# Fitting a nanobody to endoribonuclease YbeY

How can a binder cover oily side chains while satisfying the charges and backbone groups between them? This site on endoribonuclease YbeY mixes leucines, prolines and aromatic rings with polar groups that are costly to bury without a partner.

Target sequence: MTRGPIFLNVGISYGLPRTKLPAAVSFRKWVAATLQGRIRKADLAIRIVDEKEGRALNYHYRNKDYATNVLSFPAQLPEPLPKALKIPLLGDIVMCAPVIAREAAEQGKSLSAHYAHLTVHGTLHLLGWNHEDHQEADAMEQLEREILANLGISDPYLEEY

Starting nanobody: QVQLQESGGGLVQAGDSLRLSCTTSGSNFRSFYFGWFRQAPGEEREFGASISIVGSTYYADSVKGRFTISRDNAKNTVYLQMNSLKAEDTAVYYCAAVDMALARTGPAPAYWGQGTQVTVSS

All structures and outcomes here come from comparing computer predictions, and none is measured. Numbering runs sequentially along each chain, without an antibody scheme.

## S56Y

Problem: Binder Ser56, in CDR2, only grazes target Ala45 and Asp92. What does a tyrosine do here?

Solution: Computed binding holds about level, and the start remains the running best. The ring meets target Gly11 and Ala45, apparently to little benefit.

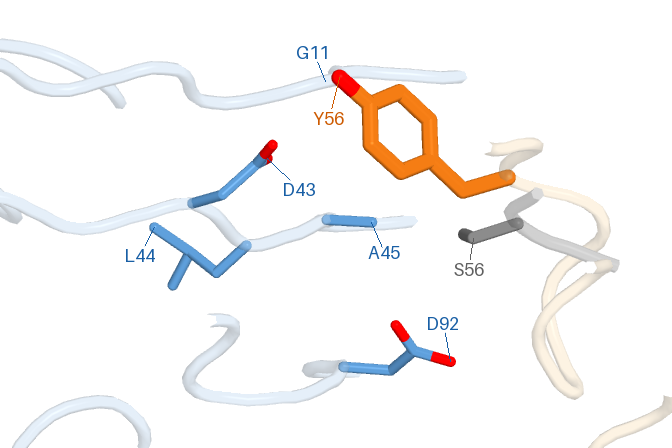
S56Y near target Gly11, Ala45 and Asp92, with the old side chain gray, the new one orange and target residues blue. The close-ups each come from a single predicted structure, whose polar contacts are dashed; a bond that most other predictions lack is treated as absent in the text.

## Y58A + V98S

Problem: Binder Tyr58 (CDR2) rests against target Asp43 and Leu89, and binder Val98 (CDR3) against target Leu77 and Pro78. What if both shrink?

Solution: Computed binding goes down sharply, and no reliable arrangement emerges. Lost nonpolar contact is a likely cause, though neither change can be blamed alone.

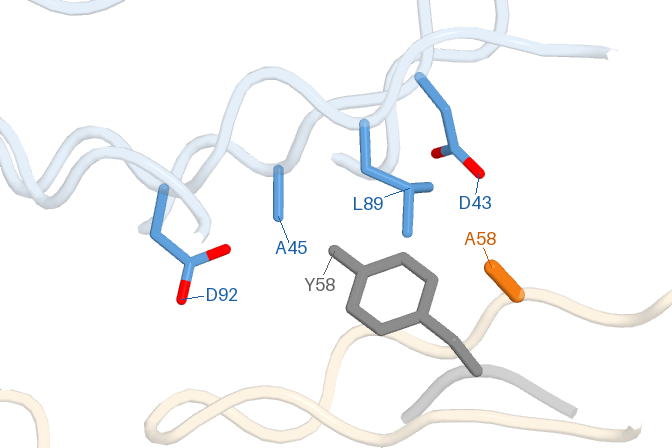
Y58A near target Asp43 and Leu89.

## Y33Q + L102E

Problem: Binder Tyr33 (CDR1) touches target Leu77, while binder Leu102 (CDR3) has no consistent partner. How do glutamine and glutamate compare?

Solution: Computed binding goes up, and both changes enter the running best. Gln33 hydrogen-bonds to the backbone of target Gln76, while Glu102 makes no lasting contact. The amide may suit this exposed loop backbone, but the variant cannot separate the two effects.

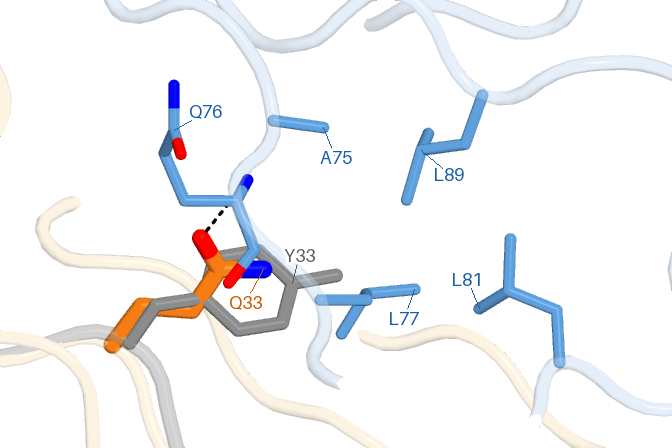
Y33Q near target Gln76 and Leu77.

## A110S

Problem: Binder Ala110, in CDR3, lies against target Pro78. What does adding a hydroxyl do?

Solution: Computed binding goes down, so alanine stays. Serine still touches the proline, whose nonpolar ring probably offers the hydroxyl nothing in return for displaced water.

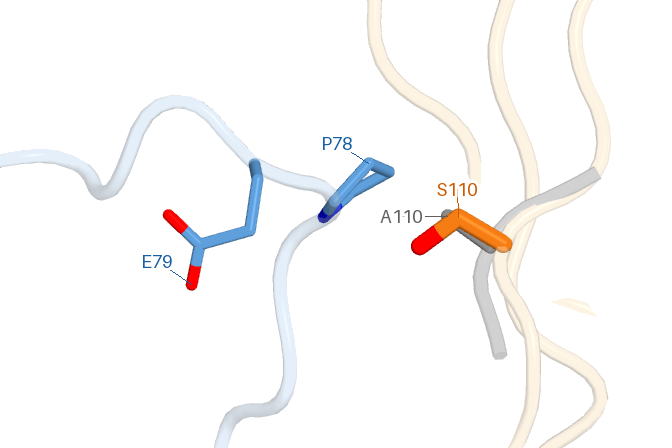
A110S near target Pro78 and Glu79.

## Y58R

Problem: Binder Tyr58 contacts target Asp43 and Leu89. What happens with arginine in its place?

Solution: Computed binding goes up, and Arg58 joins the running best. It keeps both contacts and adds a salt bridge to target Asp43. Its charged tip and hydrocarbon stem seem to serve one neighbour each.

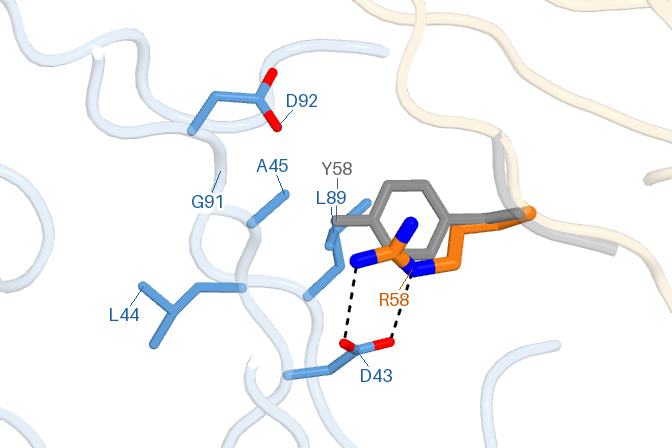
Y58R near target Asp43 and Leu89.

## A101G

Problem: Binder Ala101, in CDR3, leans on target Tyr61. Does its methyl group matter?

Solution: Computed binding hardly moves, and the running best keeps alanine. Glycine only brushes the tyrosine, suggesting that this contact contributes little.

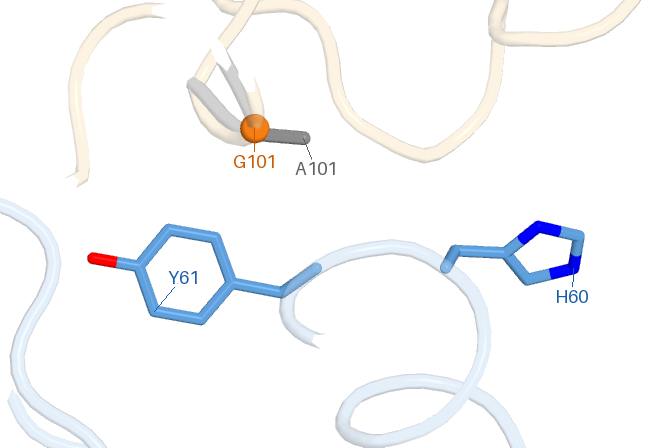
A101G near target His60 and Tyr61.

## S52Y

Problem: Binder Ser52, in CDR2, hydrogen-bonds to target Asp92. What follows from swapping it for tyrosine?

Solution: Computed binding goes up, making this the running best. Tyr52 gives up that bond and lies against target Leu77 and Leu89, while binder Asn28 gains a hydrogen bond to the backbone of target His60. Covering the leucines plausibly outweighs the lost bond.

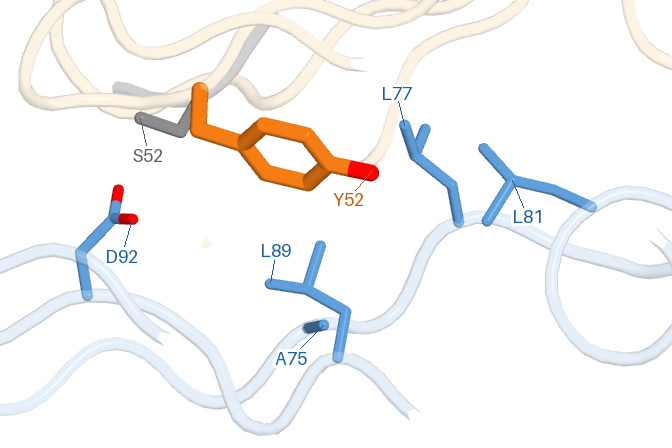
S52Y near target Leu77, Leu89 and Asp92.

## V54D

Problem: Binder Val54, in CDR2, touches target Arg47 and Asp92, and its backbone hydrogen-bonds to the latter. How does aspartate fare between these charges?

Solution: Computed binding goes down steeply, and the prediction cannot place the nanobody with confidence. Repulsion from target Asp92 and the cost of burying a charge may exceed any attraction to the arginine.

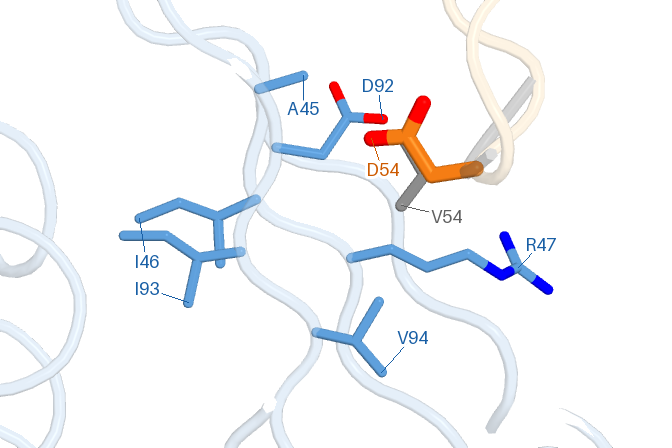
V54D, laid onto the earlier design's pose, near target Arg47 and Asp92.

## R58I

Problem: Binder Arg58 pairs with target Asp43 and touches target Leu89. What if this side chain is purely nonpolar?

Solution: Computed binding goes down a long way, so arginine stays. Isoleucine contacts target Leu85 and Leu89, but that apparently cannot replace the salt bridge.

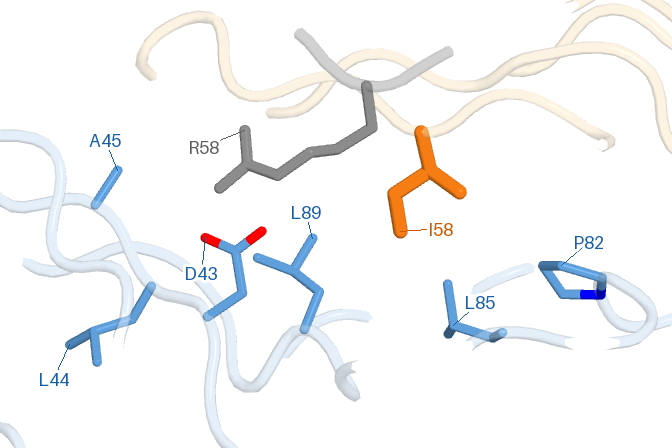
R58I near target Asp43, Leu85 and Leu89.

## Y52I

Problem: Binder Tyr52 spans target Leu77 and Leu89. How does a branched aliphatic side chain compare?

Solution: With isoleucine, computed binding goes down sharply. It keeps target Leu89 but trades Leu77 for Gly91 and Asp92, and binder Asn28 loses its hydrogen bonds to target His60. Nonpolar character seems insufficient without the ring's reach.

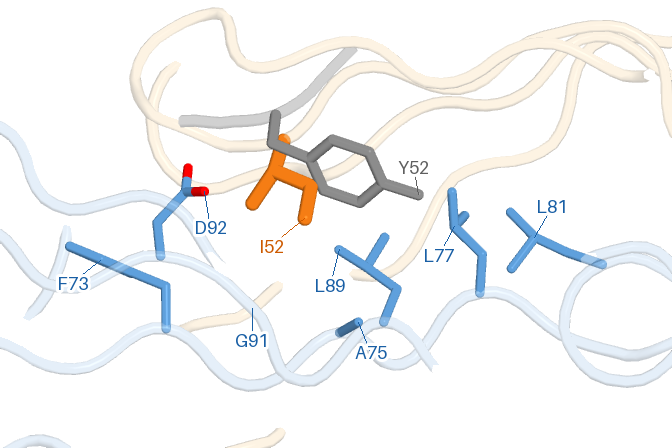
Y52I near target Leu77, Leu89, Gly91 and Asp92.

## Q33R

Problem: Binder Gln33 now hydrogen-bonds to the backbone of target Pro74 and Gln76 and touches target Leu77. What does arginine do against this loop?

Solution: Computed binding goes down heavily, leaving no trustworthy model of the complex. Arginine can donate hydrogen bonds, but its length and charge probably fit poorly here.

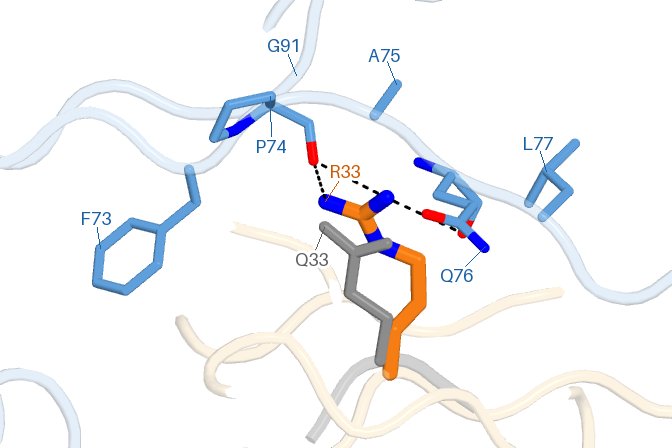
Q33R near target Pro74, Gln76 and Leu77.

## Q33M

Problem: Binder Gln33 meets the same target loop through both hydrogen bonds and packing. What about methionine, similar in size but nonpolar?

Solution: Computed binding again goes down by a wide margin, and glutamine stays. Methionine touches target Gln76 and Leu77 without bonding to the backbone, which suggests that the amide matters.

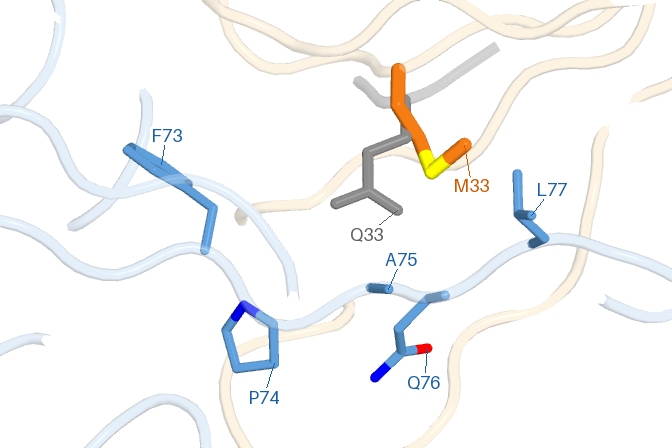
Q33M near target Pro74, Gln76 and Leu77.

## S27Y

Problem: Binder Ser27, in CDR1, has no regular contact with the target. Does a larger side chain make a difference?

Solution: Computed binding is essentially unchanged, and serine stays. Tyrosine finds no stable partner either, so the position likely lies outside the interface.

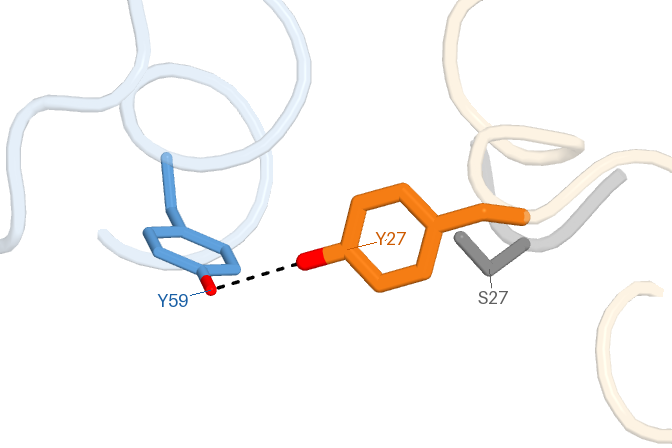
S27Y with target Tyr59.

## I53F

Problem: Binder Ile53, in CDR2, sits against target Phe73, and its backbone hydrogen-bonds to target Asp92. What happens when ring meets ring?

Solution: Computed binding goes down greatly. Phenylalanine still touches target Phe73, but the backbone bond disappears, as does the bond from binder Asn28 to the backbone of target His60. The bulkier ring may push the loop out of position.

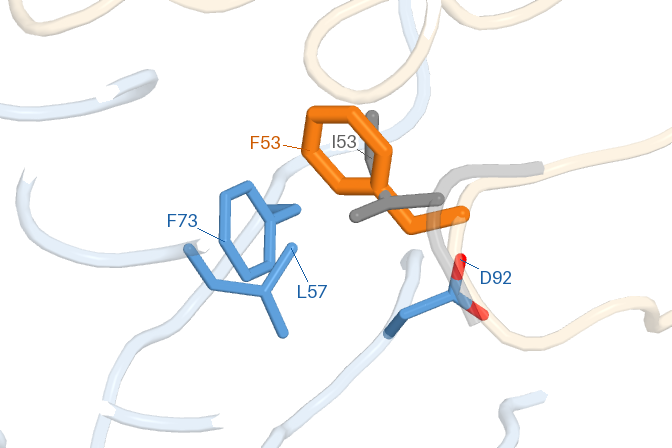
I53F near target Leu57, Phe73 and Asp92.

## V54W

Problem: Binder Val54 nestles against target Arg47 and Asp92. What does the much larger tryptophan do?

Solution: Computed binding goes far down. Tryptophan additionally reaches target Ser13, Ala45 and Val94 and hydrogen-bonds to Asp92, but its backbone bond is gone. Binder Phe37 and Phe47 also lose target Leu81, suggesting that the bulk shifts how the nanobody sits.

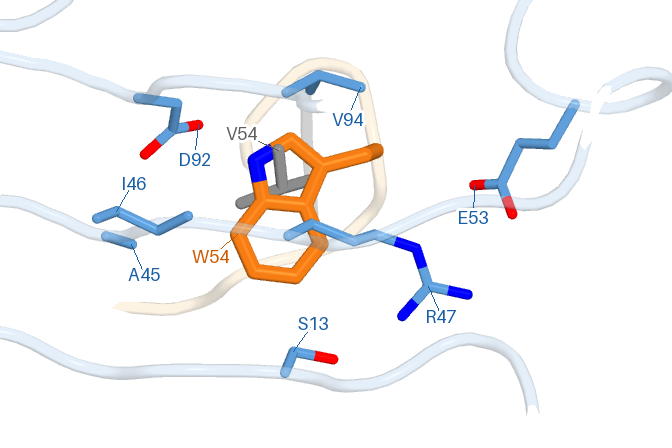
V54W near target Ser13, Arg47, Asp92 and Val94.

## V54L

Problem: Leucine is just one carbon larger than binder Val54. How does it fare beside target Arg47 and Asp92?

Solution: Computed binding goes down, though less than with tryptophan, and valine stays. Leucine keeps the backbone bond and adds target Ala45, Ile46 and Val94, so the contacts do not explain the loss.

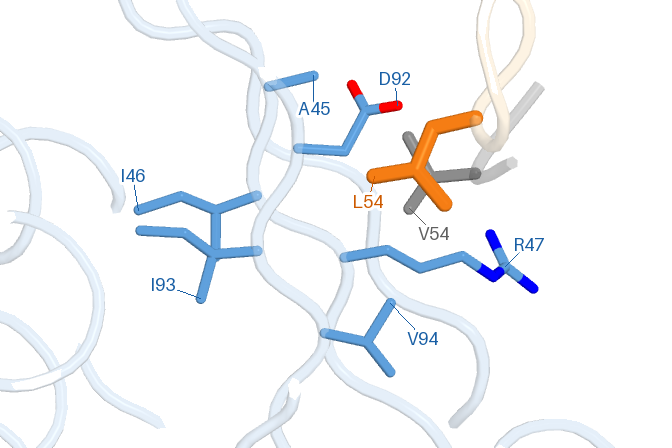
V54L near target Ala45, Arg47, Asp92 and Val94.

## Y52D + R58S

Problem: Binder Tyr52 covers target Leu77 and Leu89, while binder Arg58 meets target Asp43 and Leu89. What do two small polar replacements do?

Solution: Computed binding goes down drastically, with no dependable placement of the nanobody. Losing the ring, losing the salt bridge and adding an acid near target Asp92 could each contribute.

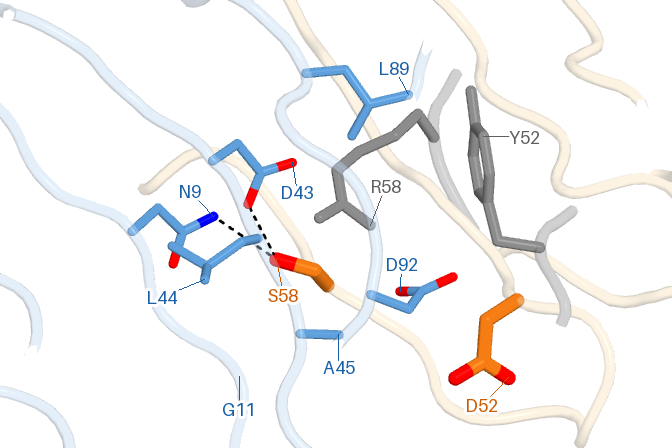
Y52D + R58S near target Asp43, Leu89 and Asp92.

## The resulting design

The overall best carries Y33Q + S52Y + Y58R + L102E. Its computed binding is far above that of the start, and its interface is predicted with confidence.

Final sequence: QVQLQESGGGLVQAGDSLRLSCTTSGSNFRSFQFGWFRQAPGEEREFGASIYIVGSTRYADSVKGRFTISRDNAKNTVYLQMNSLKAEDTAVYYCAAVDMAEARTGPAPAYWGQGTQVTVSS

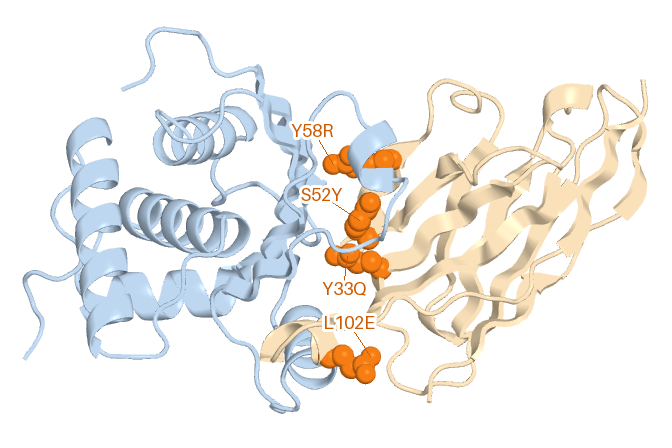
The whole final complex, with the target pale blue, the binder pale orange and side chains that differ from the start as orange spheres.

## What does YbeY want from a binder?

The predictions favor an amide at binder position 33 for the backbone of target Pro74 and Gln76, a tyrosine ring at 52 to span target Leu77 and Leu89, and arginine at 58 to pair with target Asp43. They prefer compact, beta-branched binder residues at 53 and 54, whose backbones bond to target Asp92, and alanine over serine at 110, against target Pro78. Binder positions 27, 56 and 101 appear tolerant of the changes tried.

They disfavor extra bulk at binder positions 53 and 54, an acid at 54, and removal of the amide, ring or salt bridge. In these models, matching each neighbour's chemistry and shape counts for more than touching additional residues.